# Minibinder edits along a strand of an AMIN-like domain

An arginine projects from a β-strand in the middle of this binding site, offering a positive charge to pair with and a long side chain to lie against. It belongs to the target, an AMIN-like domain-containing protein from *Allokutzneria*, for which a 67-residue minibinder was varied. All structures and binding changes described here were computational predictions, not observations.

Target sequence: MWRTTPAYLALALSAVIACGQQAPTGRASNAPPMTSTTVPTSSTSTVPDPVGAAVLSAIRVGSHSGHDRVVFEFRGRPPTHHAAYVDRVTRDGSGDPVPLQGTAFLQITLHGATMDNSFQETDPTRVLRYDGPRRLTPELPVLREVAEAGDFEADLTFGLGLARRTPVRVFVLTNPTRVVVDLAQ

Starting binder: QENYEPKELLVREDGRTSTRKARVPANDDPKPGDRYFFDGRPTYIEVLSVSDANNLDAPVLGEEVIQ

Predicted structure:
């Protein structure tokens, strides 16, 4: 049994309400028995709110046991996600190639996400902007590069350069909102 | 947490500055070697060690590194 009392690094943490737009836990399972019952209308509560697009706040990369991991952290509701292997990642809109290290390329599209909500947000106190790196070269066993490949109409796209094609798992965590991408080693 | 937009700041040659201690959500499953890149920072935090903690968060010792 470990006993540890190290001092703490202060990190900014955001409270996040999960949204059931993907297979993992939905908003209903994460909501405190919110007394305000989610109204079960025919419209899905999983549809992203255009004015409520989640804003990227951090990226984490690391090698774990059996897989490499990249995590995209957000302020706001969980975006929905789509992952596909492509022959070449291109920038959304222009179609320009996004150069990436590696021999296999995975495109991650996050619907209801952005790096900068200033064009949609009318309340200046709620404007958020990600100023961190848009390209990382972590040089992990599988994950060699991560690059932003477009941020348009609340569709945020990343390209991942991989050492090889490998099984992929994408899932969402809450409090705060995180989209996790695991790449089998 | 401050944006790194300094007029006069110390820069170390290897880019490493100081160690930091933090608490992250427990289901982050942080591992030594993980690198965190945050908005508004010219640096990343590399996890050096992780201690067991309560159900809500995990204490980490990290090192701030200039990119």
């Amino acid at each position: 049994m470990w006993r540890t009392t190290p001092a703490y690094l202060a990190l900014a943490l955001s409270a996040v309400i999960a949204c059931g737009q993907q297979a993992p836990t939905g908003r209903a399972s994460n909501a405190p028995p919110m007394t305000s019952t989610t109204v079960p209308t025919s419209s899905t509560s999983t549809v992203p709110d255009p004015v409520g697009a989640a804003v990227l706040s951090a990226i984490r990369v690391g090698s774990h046991s059996g897989h490499d991991r990249v995590v995209f952290e957000f302020r706001g509701r969980p975006p929905t996600h789509h992952a596909a292997y492509v022959d070449r990642v291109t920038r959304d809109g222009s179609g320009d190639p996004v150069p990436l290290q590696g021999t296999a390329f995975l495109q991650i599209t996050l619907h209801g996400a952005t790096m900068d909500n200033s064009f949609q947000e009318t309340d200046p106190t709620r404007v958020l902007r990600y100023d961190g790196p848009r390209r990382l070269t972590p040089e992990l066993p599988v994950l060699r590069e991560v690059a932003e490949a477009g941020d348009f109409e609340a569709d945020l796209t990343f390209g991942l350069g991989l050492a090889r094609r490998t099984p992929v798992r994408v899932f969402v965590l809450t409090n705060p909102t995180r989209v996790v991408v695991d790449l089998a080693q | 947490q401050e944006n790194y937009e300094p007029k006069e700041l110390l820069v170390r040659e290897d880019g490493r500055t100081s160690t930091r201690k933090a608490r992250v959500p427990a289901n982050d499953d942080p591992k030594p070697g993980d690198r965190y890149f945050f908005d508004g920072r010219p640096t990343y935090i590399e996890v050096l060690s992780v201690s067991d903690a309560n159900n809500l968060d995990a204490p980490v010792l990290g090192e701030e590194v200039i990119q």

In the starting model, binder Arg35, Phe37 and Asp39 made backbone hydrogen bonds with target Val61, Ile59 and Ser57, pairing the binder's third strand with the target's sheet. Binder Asp28, Asp34 and Tyr36 surrounded the target's central arginine, Arg60. Each mutant was made from, and compared with, the best design so far.

## Asp39→Ala

Replacing binder Asp39 with alanine was predicted to weaken binding greatly. Just past the third strand, the aspartate had rested against target Ser57 and Tyr130; the mutant could not be placed reliably. Alanine can make the same backbone hydrogen bond, so the contacts offered no clear explanation. The starting design was kept.

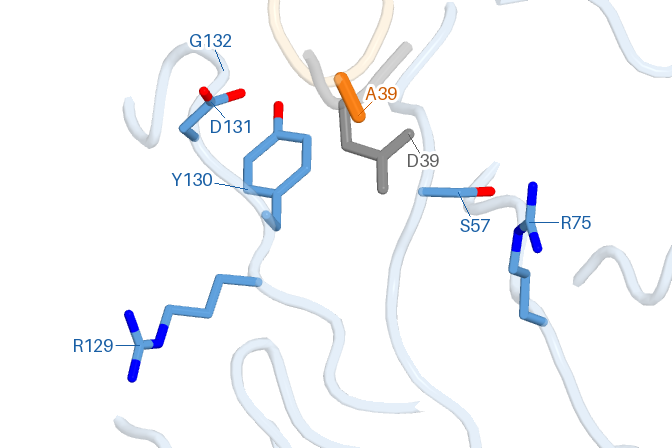
Binder Asp39→Ala, with the old side chain gray, the new one orange, and target residues including Ser57 and Tyr130 blue. In every panel, a dashed line is a polar contact in that particular model; some don't hold up in repeat predictions, and the text doesn't count them.

## Gln1→Ile

Gln1→Ile, at the binder's N-terminus, gave a predicted gain. Neither residue made lasting contact with the target, and although the binder shifted position, the contacts did not explain the improvement. This mutant became the best design so far.

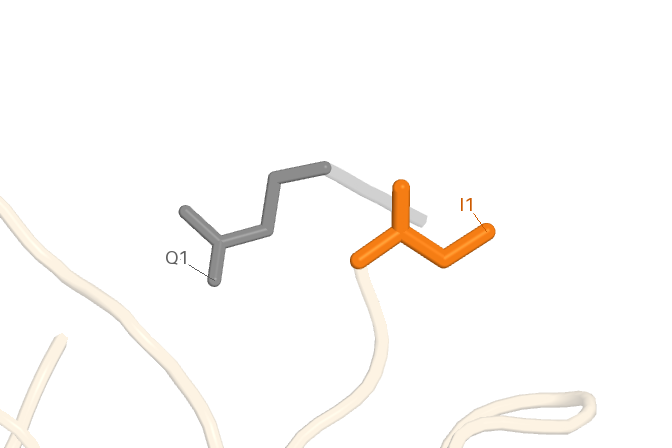
Gln1→Ile, with the old binder laid onto the new pose and no target residue near enough to draw.

## Ala58→Leu

A large predicted loss followed Ala58→Leu in a binder loop. This alanine had no persistent target contact, yet the mutant lacked a dependable binding position. The bulkier leucine may have disturbed the binder's own fold. Alanine stayed.

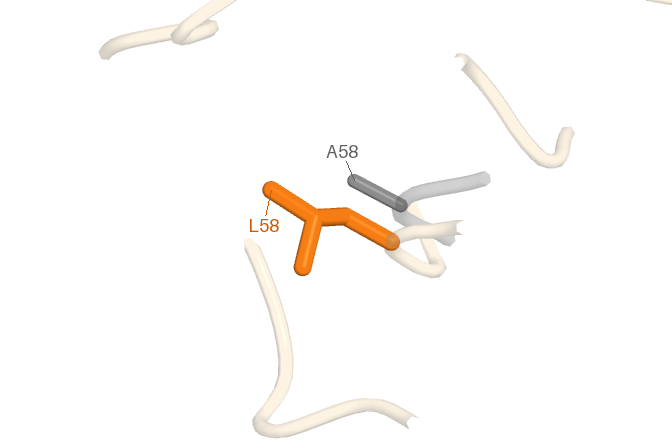
Binder Ala58→Leu, with no target residue close enough to show.

## Phe38→Tyr

Phe38→Tyr, on the binder's third strand, was predicted to weaken binding and was dropped. Both rings lay against target Ala58. The added hydroxyl gained no hydrogen bond to the target, so it may have lost access to water without compensation.

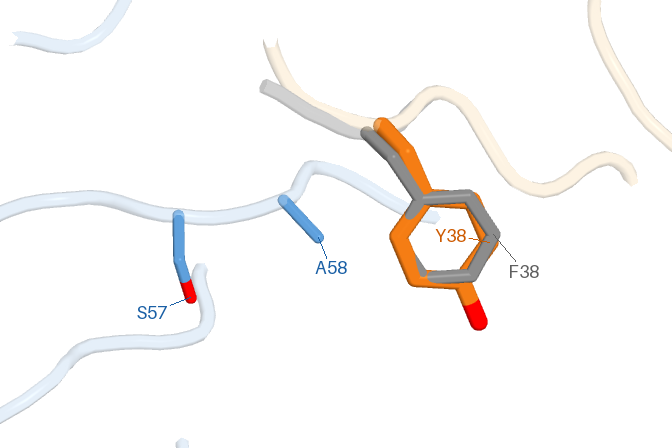
Phe38→Tyr beside target Ser57 and Ala58.

## Asp39→Ala and Asn55→Asp

Together, the binder loop edits Asp39→Ala and Asn55→Asp were predicted to strengthen binding greatly, and both were carried forward. Ala39 kept the backbone bond to target Ser57 and still nestled against Ser57 and Tyr130. Position 55 made no regular target contact before or after. The binder shifted, and its Pro25 eased away from target Arg178.

Asp39→Ala alone had brought a large predicted loss, but here Ile1 and Asp55 accompanied it. Its effect apparently depended on context, and neither new edit could take sole credit.

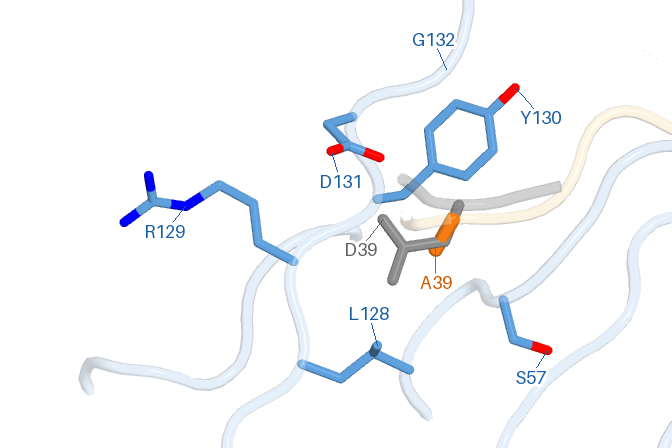
Asp39→Ala near target Ser57, Tyr130 and Asp131.

## Phe38→Pro

Proline in place of binder Phe38 produced a predicted loss. Where the ring had leaned on target Ala58, proline only grazed Ser57, Ala58 and Tyr130. New contacts, from binder Asn27 to target Leu173 and from the binder's Phe37 backbone to target Tyr130, did not compensate. Taken with the tyrosine result, this suggested a preference for a large, wholly nonpolar side chain, and phenylalanine remained.

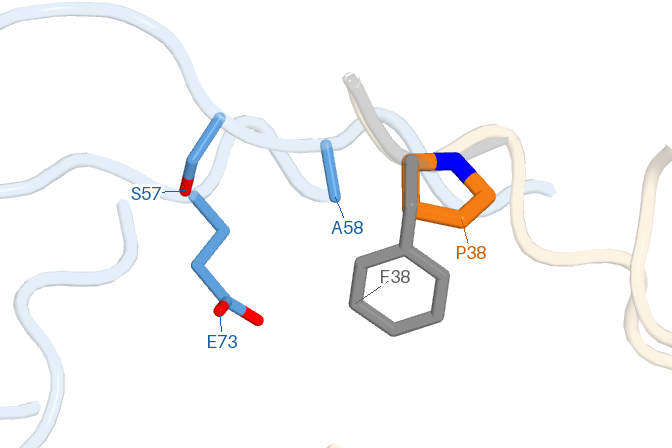
Phe38→Pro with target Ser57, Ala58 and Glu73.

## Asp34→Ile

Asp34→Ile, on the binder's third strand, was predicted to weaken binding sharply and was rejected. Aspartate had formed a salt bridge with target Arg60 and a hydrogen bond with His64. Isoleucine's hydrocarbon side chain can do neither, which probably explained why no convincing complex emerged.

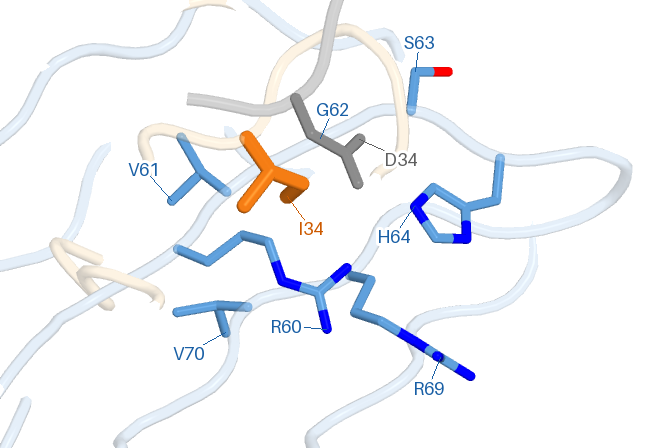
Asp34→Ile laid onto the earlier design's pose, near target Arg60 and His64.

## Pro25→Val

The binder loop edit Pro25→Val led to a large predicted loss. Proline had only brushed target Asn175, Pro176 and Arg178, but with valine the binder's placement became uncertain. Because proline restricts the backbone, it may have shaped the loop carrying binder Asn27 and Asp28. It was retained.

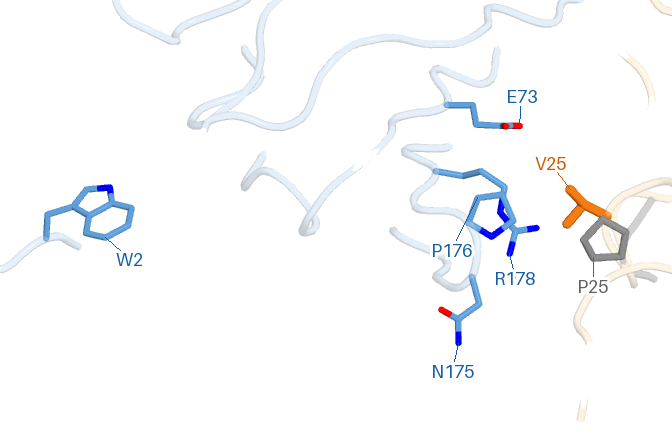
Pro25→Val near target Asn175, Pro176 and Arg178.

## Asp28→Trp and Asp29→His

Combining Asp28→Trp and Asp29→His in that binder loop was predicted to weaken binding greatly. Asp28 had formed salt bridges with target Arg60 and Arg178, while Asp29 skirted Arg60, His64 and Arg69. The mutant had no reliable bound arrangement and was set aside. Removing negative charge beside these arginines was a plausible cause, though the edits' effects could not be separated.

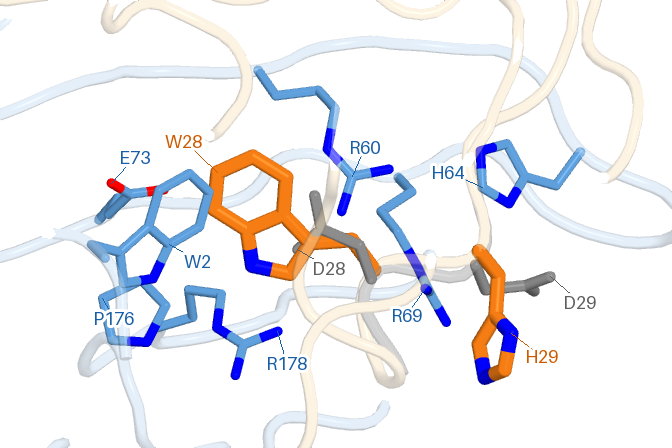
Asp28→Trp and Asp29→His overlaid on the earlier pose, with target Arg60, His64, Arg69 and Arg178.

## Arg35→Trp

Arg35→Trp, on the binder's third strand, brought a large predicted loss and was not kept. Tryptophan preserved the backbone pairing and packing with target Val61 and also reached Thr137 and Pro138. The binder shifted, bringing its Tyr4 against target Pro176 and its Pro25 against Pro176 and Arg178.

Meanwhile, binder Asn27 lost its hydrogen bond to target Arg178, Asp28 lost its backbone bond to target Arg60, and Asp34 no longer packed against that arginine. The added packing seemed a poor trade for a close fit around the arginines.

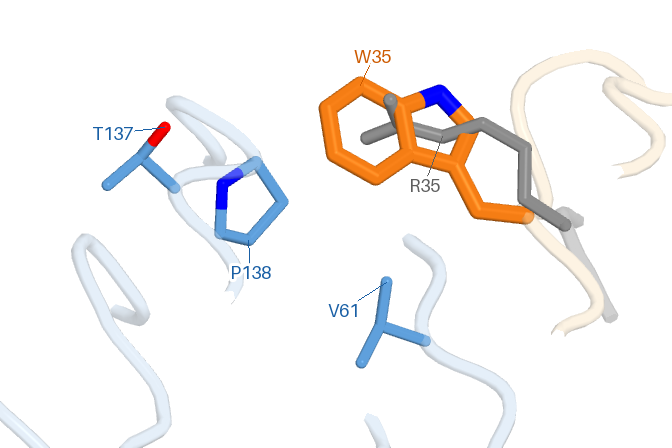
Arg35→Trp beside target Val61, Thr137 and Pro138.

## Tyr36→Glu

Changing binder Tyr36 to glutamate was predicted to weaken binding severely. From the third strand, tyrosine had both lain against target Arg60 and hydrogen-bonded to it. Glutamate offered a complementary charge, yet yielded no trustworthy complex, suggesting that charge could not replace the ring's surface and reach. Tyrosine stayed.

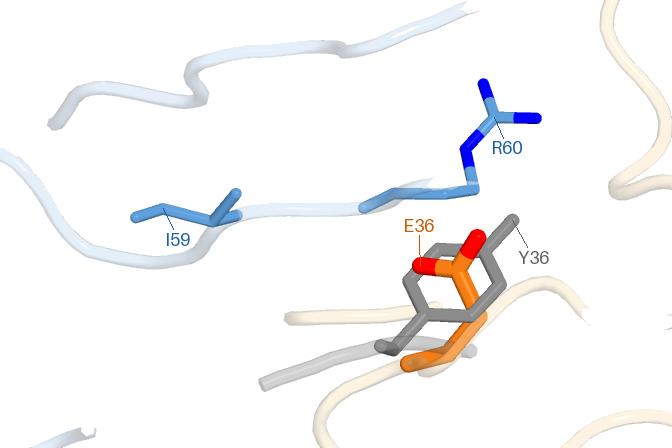
Tyr36→Glu placed on the earlier pose, beside target Ile59 and Arg60.

## Asp34→Phe and Gly40→Tyr

The binder pair Asp34→Phe and Gly40→Tyr gave a large predicted loss and was discarded. Phenylalanine could not reproduce aspartate's polar bonds to target Arg60 and His64. Gly40, in the loop after the third strand, had bonded through its backbone to target Asp131, perhaps in a conformation that suited tyrosine poorly. Either edit could have left the binder without a settled position.

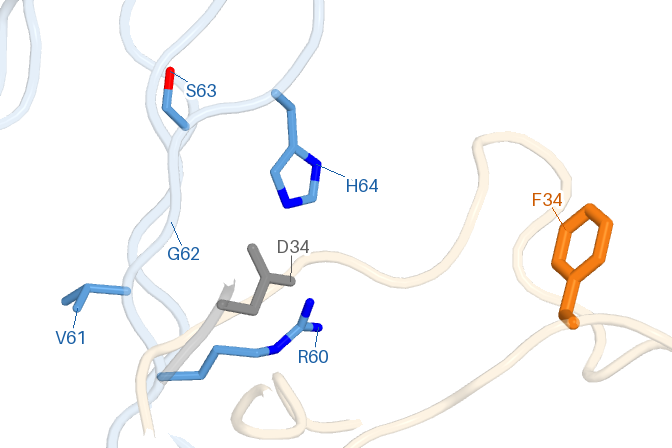
Asp34→Phe superimposed on the earlier pose, near target Arg60 and His64.

## Asp28→Trp and Phe38→Tyr

With binder edits Asp28→Trp and Phe38→Tyr, binding was predicted to weaken greatly, and neither was kept. The first removed the carboxylate bridging target Arg60 and Arg178; the second altered the ring on target Ala58 and had been unfavorable alone. No dependable complex resulted, and both may have contributed.

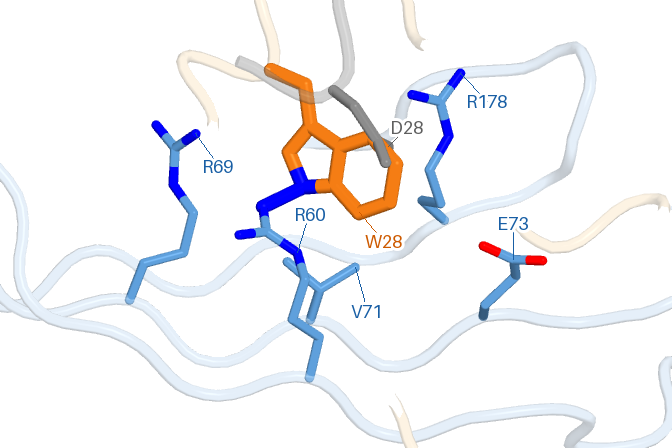
Asp28→Trp among target Arg60, Arg69, Glu73 and Arg178.

## Asp34→Pro

A large predicted loss came with binder Asp34→Pro, so aspartate remained. Like isoleucine, proline removed the charged partner of target Arg60 and His64 and left the docking uncertain. It may also have distorted the strand, but the missing carboxylate was common to every replacement here.

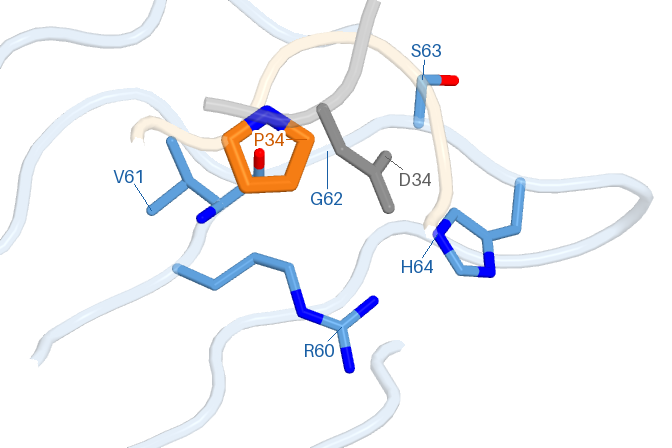
Asp34→Pro laid onto the earlier pose, along target Arg60 through His64.

## Asp29→Gln

Asp29→Gln, in the binder's acidic loop, was predicted to weaken binding sharply and was dropped. Both residues made only glancing contact with target Arg60, His64 and Arg69. However, the binder moved, and its Asp34 lost the hydrogen bond to target His64. Since charges attract without touching, Asp29 may have helped position the loop over this basic patch.

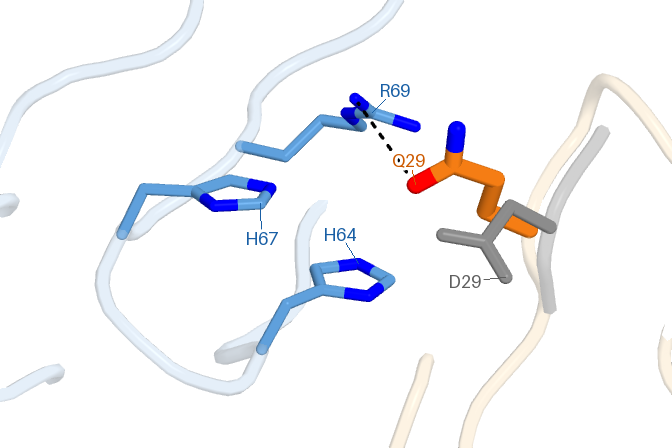
Asp29→Gln near target His64, His67 and Arg69.

## Asp28→Tyr and Phe37→Leu

Binder edits Asp28→Tyr and Phe37→Leu together produced a large predicted loss and were rejected. Tyrosine lacked the charge that had paired with target Arg60 and Arg178, while leucine replaced the ring resting on target Pro133 and Leu136. The mutant could not be docked convincingly, and either change might have been responsible.

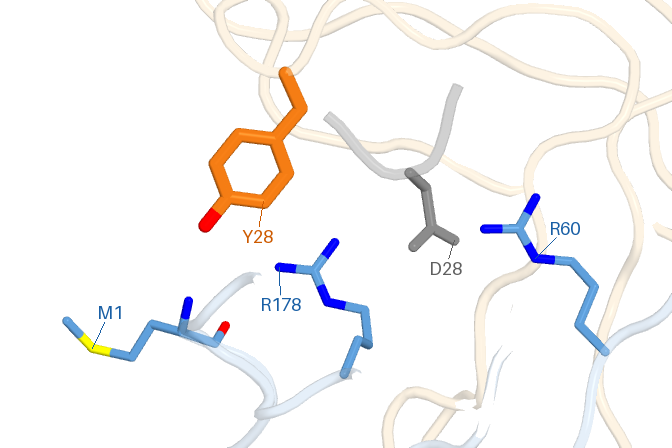
Asp28→Tyr overlaid on the earlier pose, with target Arg60 and Arg178.

## Phe37→Ile

Phe37→Ile, on the binder's third strand, was predicted to weaken binding greatly. Phenylalanine had paired its backbone with target Ile59 and set its ring against Pro133 and Leu136. Isoleucine is hydrophobic and suits strands, yet gave no reliable placement. Like leucine, it may have been too short to cover that surface. Phenylalanine was kept.

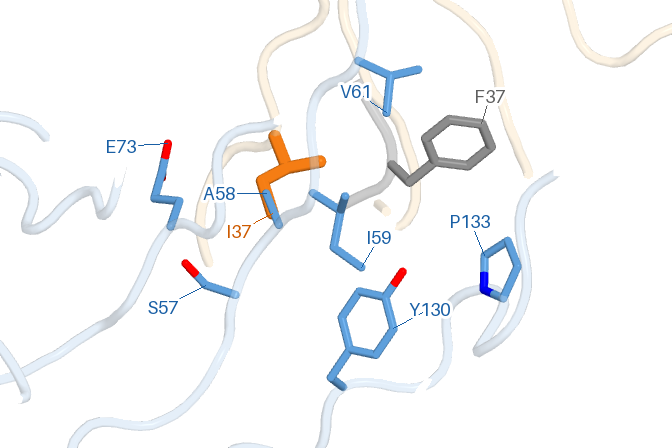
Phe37→Ile placed on the earlier pose, near target Ile59, Tyr130 and Pro133.

## The best design and what this target wants

The best design overall carried Gln1→Ile, Asp39→Ala and Asn55→Asp, a large predicted gain over the start.

Final binder: IENYEPKELLVREDGRTSTRKARVPANDDPKPGDRYFFAGRPTYIEVLSVSDANDLDAPVLGEEVIQ

Its confidently modelled interface retained the strand pairing and the cluster around target Arg60. Farther along the binder, Val60 and Glu63 lay against target Trp2, and Glu63 hydrogen-bonded to the backbone of target Arg3.

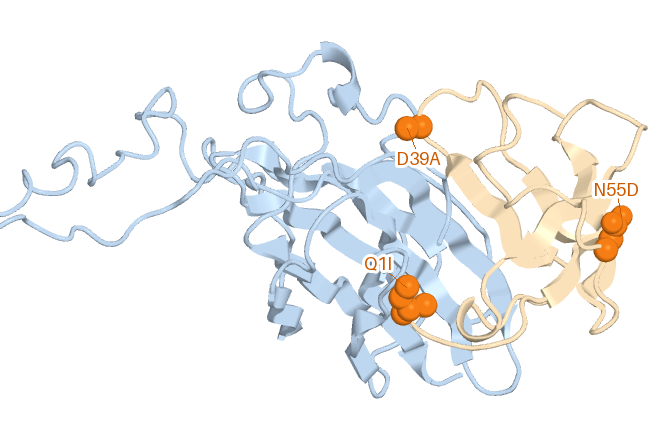
The whole final complex, with the target pale blue, the binder pale orange, and side chains that differ from the start as orange spheres.

The predictions favored a binder strand paired with target Ser57, Ile59 and Val61, with acidic side chains facing the neighboring basic patch. On the binder, that meant Asp34 for target Arg60 and His64, Asp29 close by, and probably Asp28 for target Arg60 and Arg178, although Asp28 was never changed alone. They also favored specific aromatic rings: binder Tyr36 against target Arg60, Phe37 against Pro133 and Leu136, and Phe38 against Ala58. Binder Ala39 was favored only in the company of Ile1 and Asp55.

The predictions argued against removing those acids, replacing those rings, or putting tryptophan at binder position 35 for extra contact. They also disfavored the edits at binder Pro25 and Ala58, so even loop residues with little or no target contact could not be assumed free to change.